Interviewer: The target is ribosomal protein L17 from Saganbacteria, or possibly one domain of it: MRHKRKLKKLGRPTDQRLALLRDGVLALIKYGKIKTTVTRAKEIRKMAEKLLTLGKKGTVASRREAYKKLGDRDSVGKLFEIASRFAERNGGFTRQTKIGVRRGDAVAIASIEFVD

The starting binder is an antibody Fv: VH: DVQLQESGPSLVKPSQTLSLTCSVTGDARIVGYWSWIRKFPGNRLEYMGYVSNSGRARYNPSLKSRISITRDTSKNQYYLDLNSVTTEDTATYYCANGGFDYWGQGTLVTVSA VL: DIVLTQSPATLSVTPGNSVSLSCRASQSINFLLHWYQQKSHESPRLLIKYTDELESGIPSRFSGSGSGTDFTLSINSVETEDFGMYFCQQVKSGPYTFGGGTKLEIK

Modelled complex:
Amino acid sequence: MRHKRKLKKLGRPTDQRLALLRDGVLALIKYGKIKTTVTRAKEIRKMAEKLLTLGKKGTVASRREAYKKLGDRDSVGKLFEIASRFAERNGGFTRQTKIGVRRGDAVAIASIEFVD
Amino acid sequence: DVQLQESGPSLVKPSQTLSLTCSVTGDARIVGYWSWIRKFPGNRLEYMGYVSNSGRARYNPSLKSRISITRDTSKNQYYLDLNSVTTEDTATYYCANGGFDYWGQGTLVTVSA
Amino acid sequence: DIVLTQSPATLSVTPGNSVSLSCRASQSINFLLHWYQQKSHESPRLLIKYTDELESGIPSRFSGSGSGTDFTLSINSVETEDFGMYFCQQVKSGPYTFGGGTKLEIK
């Protein structure tokens, strides 16, 4: 019986997943290279590529949108600095390289980094 | 925290190559675009170029084929070579990181016979 | 290359007064401009990054504003330690050029 019983939506897995994705992108922007699972690397790469395209626009509106996604001012500035170095590229700002498997569960591990 | 320090000769003869080293200490995990900047007599600053940790370099077109910026990541050292110098290359030379929040102390290089 | 024109070349001020320094770009650099202070025999010191973000450890009397081609560094209530050279730098595209500087001196 699914009778009108409403569960609170606090701590939904989707919100936690988005926060982890953002943290991965923030780390990539800060350090230029990160190691994670192949699956997470693909998601982080998608978000990072979109953000770098936004950073190449370089407008105040782009800055505000990047801030909404990243939530960190210094990272937005660094994103735009990194984007300034990709003047000729339209995509392909990152490289993903498989580097092995995690011992405990054999999950594929990848490195993701900026191409330049 | 990161610290940068320039080193090299303070006097170079015309037509020779000026060679400088930037040594970086501290948190080496910071994304590295390492720049060279010089300040001429009269307080004019010139951006010379950068090198990334992957070794890709970009140069000010005004310096064209005279300049080379390279690196040795195992030593955290970044190198400036400026060929065929003249007295007009007399300046204080600085290295800085990609965010320009860390600068070396600068080294004065005089080009004189 | 993007040219940055700073004005005035020299600005004389009595301590306690407020000043504004101008930097104008030859083409739009959006918000991608840094401000530096350089005192005699010192390295440039980053004051403000990306037009309006105060660098850690810089006094709050410094502020920045502008966008596109016109940028301003403001110093509210100038102190004696503030005298020296001020430079702007664009970081939109290489080469990351500097302005010619403004000398802030005691009146």

How does it sit?

Designer: Structures and binding changes here are all computed, not measured. Numbering runs sequentially along each chain, with binder residues marked HC or LC for heavy or light chain; the rest are the target's. The HC loops meet Tyr31, Glu81, Arg85 and Asp116. LC Phe31 lies against Arg63 and Phe80, LC Asp52 and LC Glu53 pair with Arg63, and LC Lys49 with Asp74.

Interviewer: The first trial is HC R29I + LC V91I. Does it at least match the start?

Designer: No, it is predicted to fall far short. HC Arg29 rests against Tyr31 and LC Val91 grazes Ser84, but the variant finds no reliable placement, so neither mutation can be singled out.

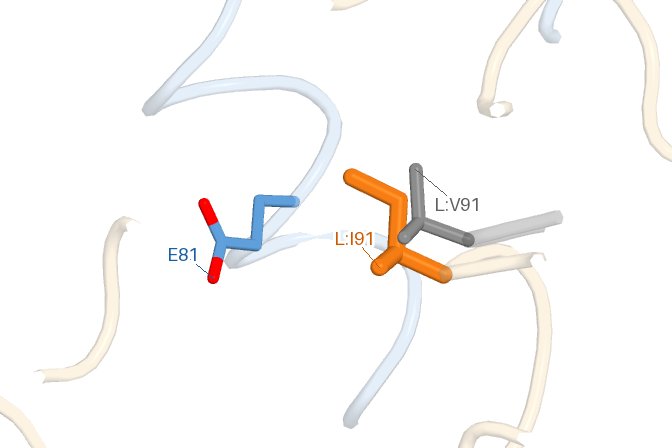
LC V91I near Glu81, with the old side chain gray, the new one orange and target residues blue. Each close-up shows one of several predicted models, with close polar atoms joined by dashes; the description keeps to bonds found in a majority of the models.

Interviewer: Say we introduce HC S54R. Gain, loss or no real change?

Designer: A predicted gain, making this the running best. In CDR-H2, serine only brushes Asp116. Arginine lies against it and reaches Glu113, forming a salt bridge that probably outweighs repulsion from nearby Arg95.

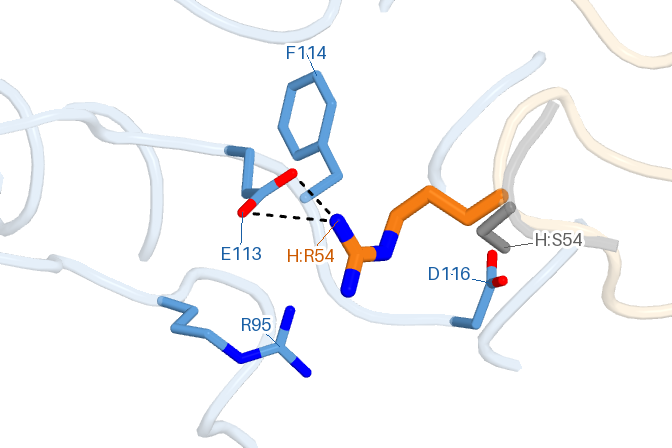
HC S54R with Arg95, Glu113 and Asp116.

Interviewer: With HC R54N, is binding stronger or weaker?

Designer: Weaker, as modelled. Asparagine hydrogen-bonds to the Val115 backbone but gives up the Glu113 bridge, and HC Arg56 loses its hydrogen bonding to Asp116. Length and positive charge seem useful here, so arginine stays.

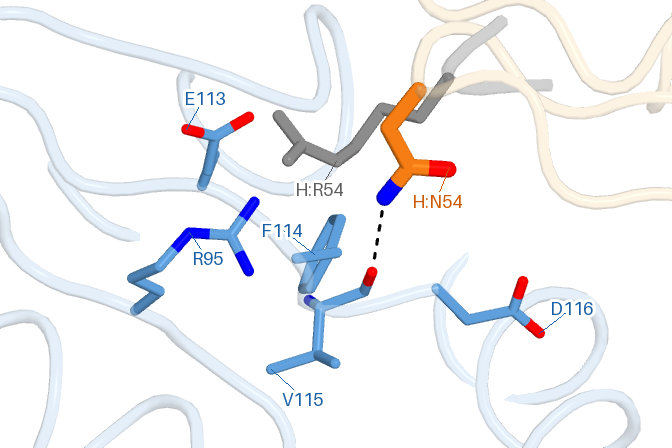
HC R54N with Glu113, Val115 and Asp116.

Interviewer: What is the expected effect of HC G98F?

Designer: It is expected to enhance binding, and we keep it. This CDR-H3 glycine hardly reaches Glu81 and Arg85. Phenylalanine meets both, along with Lys78 and Ile82, apparently filling space against the helix. Even charged residues offer carbon stems for a ring to lie on.

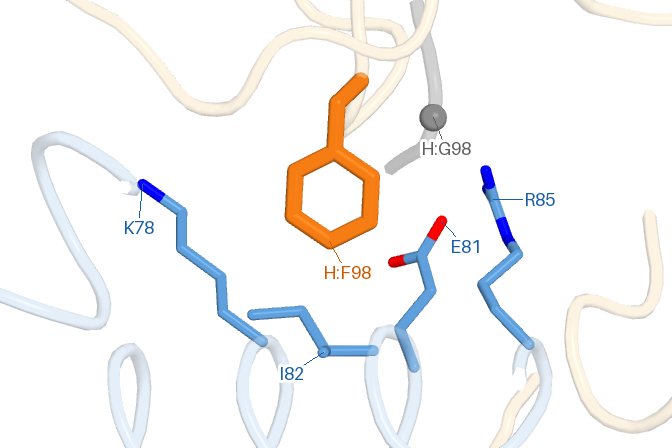
HC G98F with Lys78, Glu81, Ile82 and Arg85.

Interviewer: Does HC S52R match the running best?

Designer: No, the prediction falls short. Serine hydrogen-bonds to Asp116. Arginine makes a salt bridge there and bonds to the Phe114 and Val115 backbone, but HC Tyr50 loses Arg85 and HC Arg54 loses Asp116. It may crowd its neighbours.

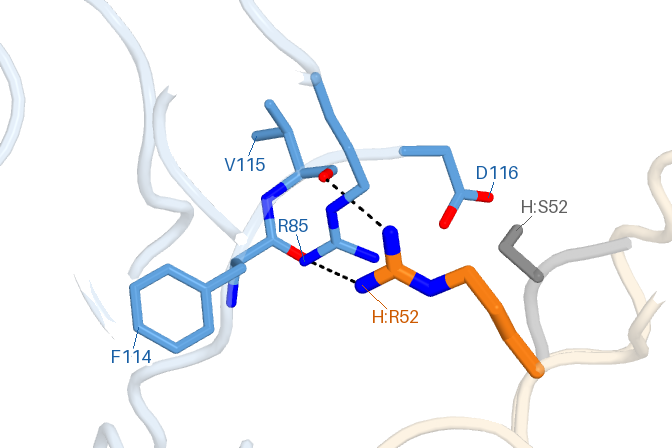
HC S52R with Arg85, Phe114, Val115 and Asp116.

Interviewer: And LC K49H: gain, loss or no change?

Designer: A large predicted loss, with no dependable binding arrangement. This framework lysine forms a salt bridge with Asp74, which the shorter, mostly neutral histidine probably cannot replace.

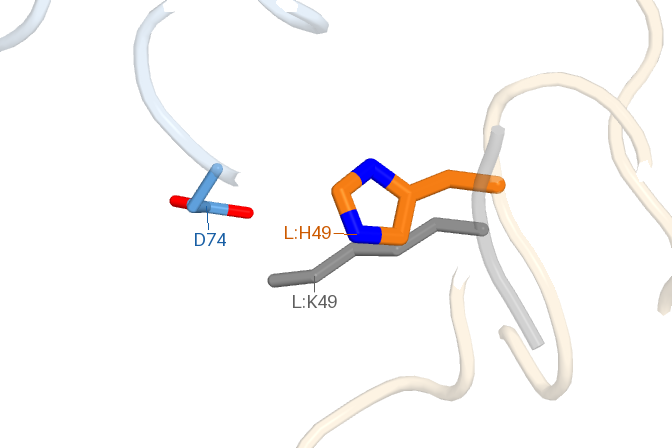
LC K49H beside Asp74.

Interviewer: Is LC N30G stronger or weaker?

Designer: Stronger in the model, so it joins the running best. The CDR-L1 asparagine hydrogen-bonds to the Gly58 backbone, whereas glycine merely skims Gly58 and Val60. HC Val31 picks up Ile82, but the contacts don't clearly explain the gain.

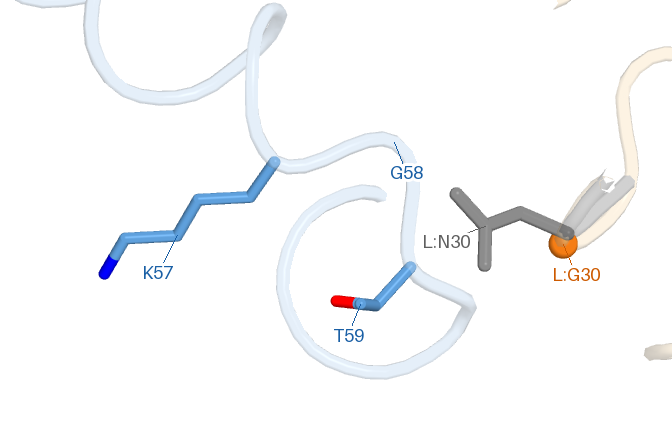
LC N30G with Lys57, Gly58 and Thr59.

Interviewer: What should we expect from HC F98E?

Designer: Diminished binding is expected. Glutamate gains a salt bridge with Arg85 but surrenders the ring's fit against Lys78, Glu81 and Ile82. Covering this surface seems worth more than pairing a charge.

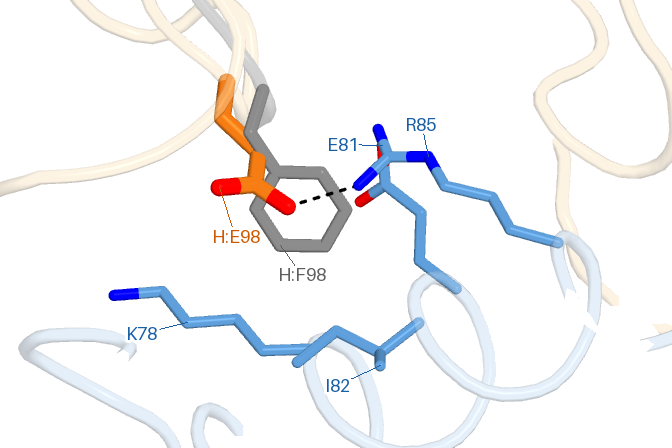
HC F98E with Lys78, Glu81, Ile82 and Arg85.

Interviewer: Is HC Y33F at least as good as the running best?

Designer: Yes, it is predicted to match it. Either ring lies against Arg85, suggesting the hydroxyl adds little. With nothing gained, tyrosine stays.

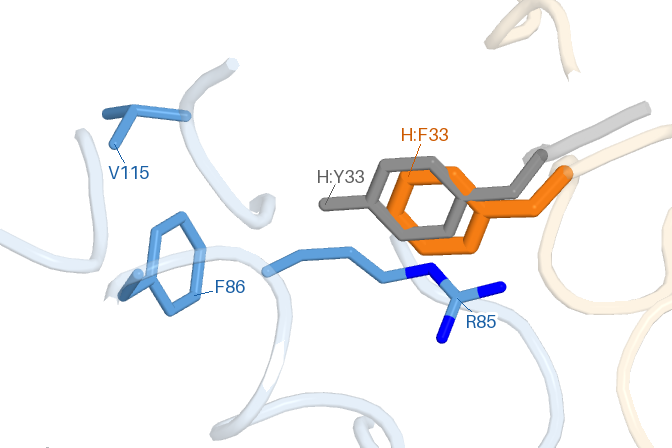
HC Y33F with Arg85, Phe86 and Val115.

Interviewer: Suppose we make HC G32Y + HC W34L. Gain or loss?

Designer: A computed gain, and both carry forward. Neither original CDR-H1 residue has a lasting target contact. The new tyrosine hydrogen-bonds to the Ile29 backbone and nestles against Tyr31, Gly32 and Phe114, while HC Ile30 gains Lys30 and Tyr31. The leucine makes no steady contact but might reshape the loop, so the credit stays with the pair.

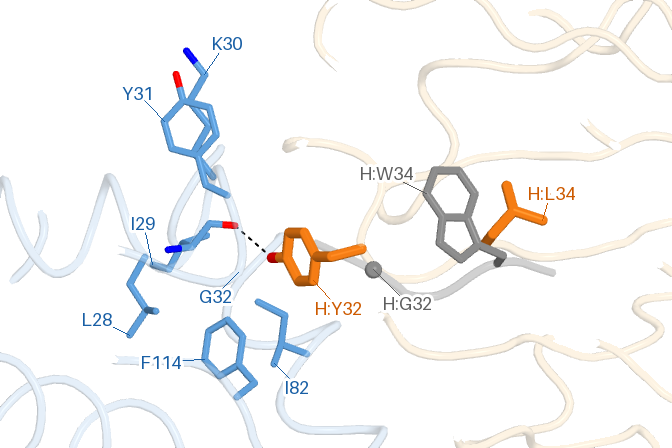
HC G32Y + HC W34L with Ile29, Tyr31, Gly32 and Phe114.

Interviewer: Stronger or weaker for HC D27G?

Designer: Weaker, by prediction. Aspartate only grazes Tyr31, yet with glycine both HC Arg29 and HC Ile30 lose their hold on that residue. Aspartate may help set the loop's shape, and it stays.

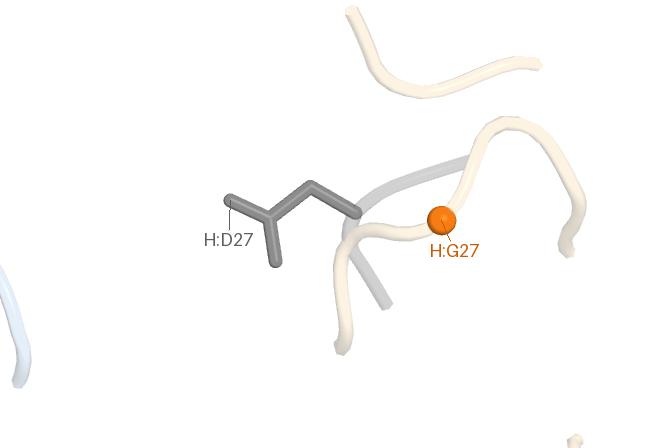
HC D27G, with the old binder laid onto the new pose and no target residue close enough to draw.

Interviewer: How is HC R58K expected to affect binding?

Designer: No real effect is expected. Arginine just brushes Arg85 and Glu88, and lysine makes no lasting contact. The position looks peripheral, and the running best is unchanged.

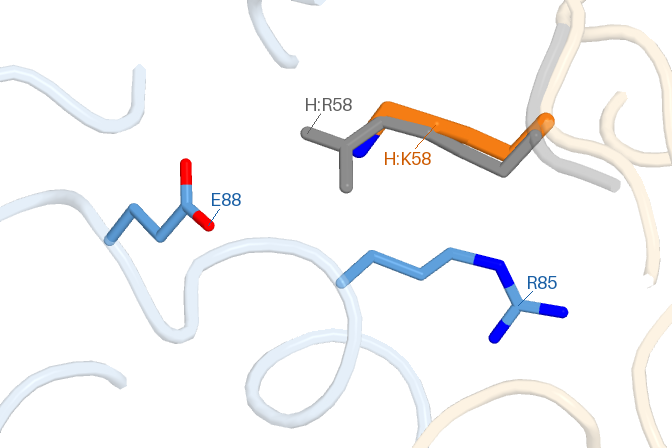
HC R58K with Arg85 and Glu88.

Interviewer: Does LC F31E hold up against the running best?

Designer: No, it is modelled as worse. Phenylalanine covers Thr59, Val60, Arg63 and Phe80. Glutamate keeps only Arg63, now as a salt bridge, while LC Glu53 loses its bridges. This partly hydrophobic patch appears to prefer the ring.

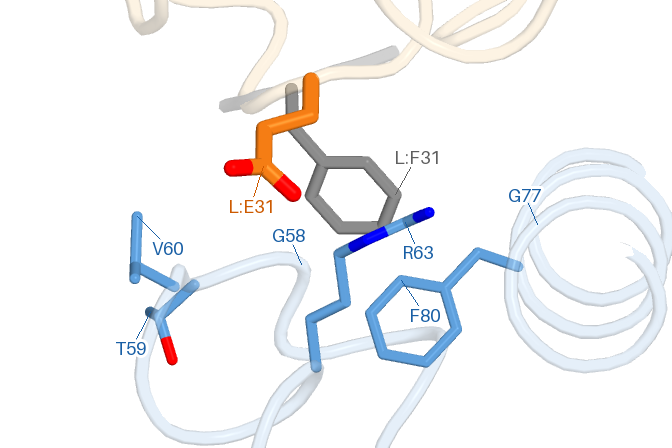
LC F31E with Thr59, Val60, Arg63 and Phe80.

Interviewer: Say we try HC G99R. Gain, loss or neither?

Designer: A predicted loss. Glycine sits lightly beside Glu81. Arginine reaches Asp74 for a salt bridge but presses against the like-charged Lys78, whose bridge with HC Asp101 disappears. That trade probably costs more than it brings.

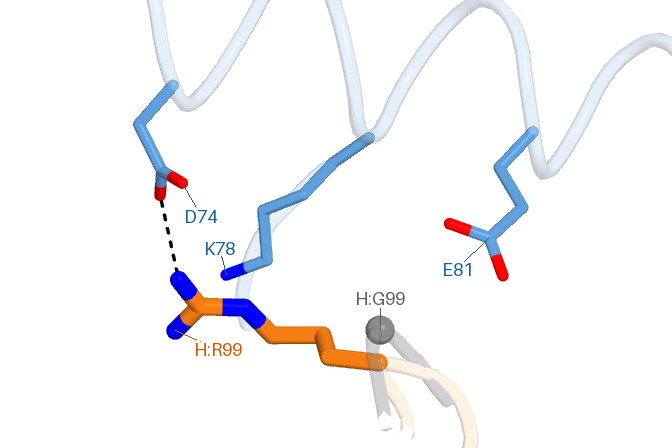
HC G99R with Asp74, Lys78 and Glu81.

Interviewer: Which word fits HC R29L, stronger or weaker?

Designer: Neither; the predictions are about equal, so arginine remains. Both side chains rest against Tyr31, which suggests this contact needs no charge.

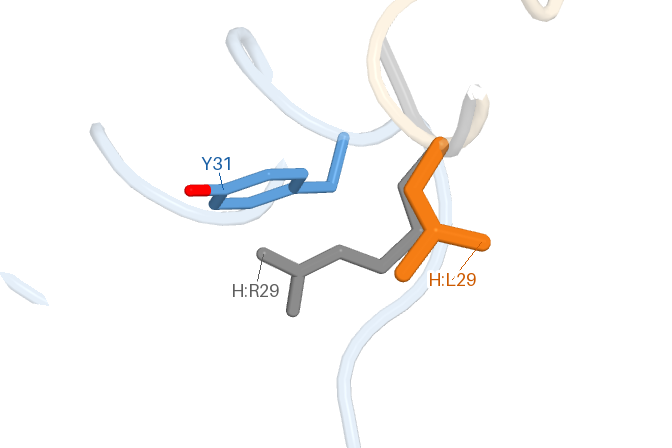
HC R29L beside Tyr31.

Interviewer: What is the expected effect of HC Y32W?

Designer: It is expected to diminish binding. Tryptophan keeps Tyr31, Gly32 and Phe114 and adds Ile82, but its hydrogen bond goes to the backbone of Lys30 instead of Ile29. LC Phe31 also loses Thr59 and Val60, so the larger ring may shift the whole binder.

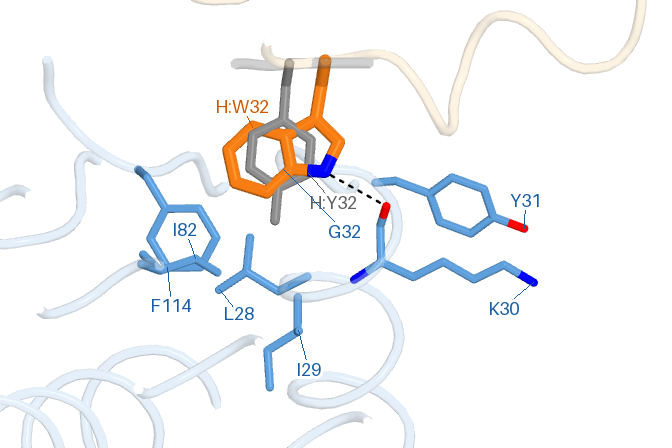
HC Y32W with Ile29, Lys30, Tyr31, Ile82 and Phe114.

Interviewer: Does LC E53G do at least as well as the running best?

Designer: Yes, it is predicted to draw level, and glutamate stays. Glycine gives up salt bridges with Arg63 and Arg73 but removes a negative charge near Asp74. Those effects may cancel, or the bridges may add little because LC Asp52 pairs with the same arginines.

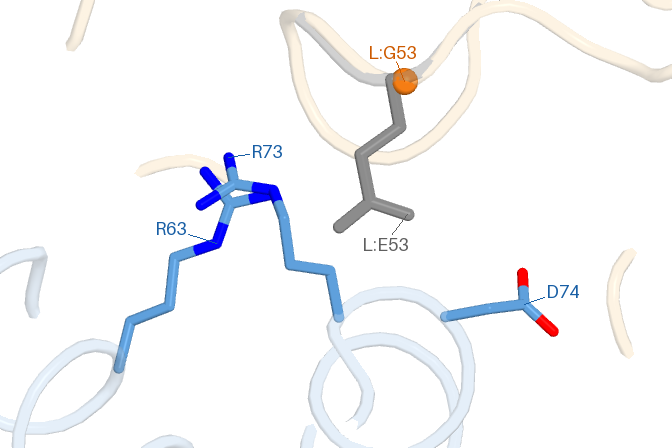
LC E53G with Arg63, Arg73 and Asp74.

Interviewer: Which design comes out best overall?

Designer: The one carrying HC G32Y + HC W34L + HC S54R + HC G98F + LC N30G, predicted to bind far better than the start: VH: DVQLQESGPSLVKPSQTLSLTCSVTGDARIVYYLSWIRKFPGNRLEYMGYVSNRGRARYNPSLKSRISITRDTSKNQYYLDLNSVTTEDTATYYCANFGFDYWGQGTLVTVSA VL: DIVLTQSPATLSVTPGNSVSLSCRASQSIGFLLHWYQQKSHESPRLLIKYTDELESGIPSRFSGSGSGTDFTLSINSVETEDFGMYFCQQVKSGPYTFGGGTKLEIK

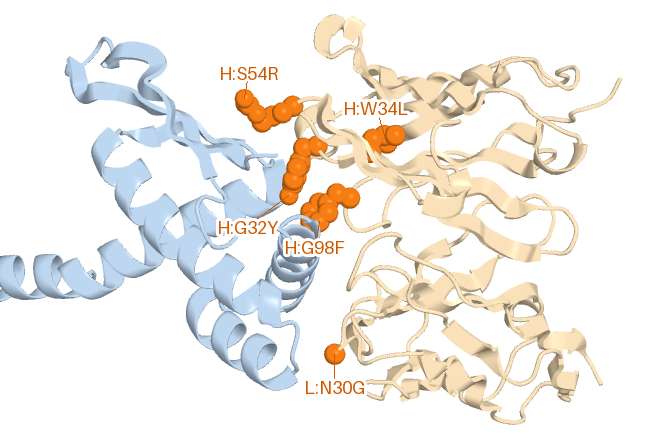
The final complex, with the target pale blue, the binder pale orange and side chains that differ from the start as orange spheres.

Interviewer: So what does this target want from a binder?

Designer: The predictions favor well-fitted aromatic rings: HC Phe98 against Lys78, Glu81 and Ile82, LC Phe31 over Val60 and Phe80, and tyrosine rather than tryptophan at HC 32, beside Tyr31 and Phe114. At HC 33, either tyrosine or phenylalanine suits Arg85.

They favor long, positive side chains at HC 54 for Glu113 and LC 49 for Asp74, with small residues at HC 52, HC 99 and LC 30, and aspartate kept at HC 27. HC 29, HC 58 and LC 53 each tolerate a substitution, though isoleucine at HC 29 together with isoleucine at LC 91 fares very poorly.

Avoid trading a fitted ring for a charge, or adding arginine where it disturbs neighbouring contacts. In these models, a new salt bridge often fails to repay what it displaces.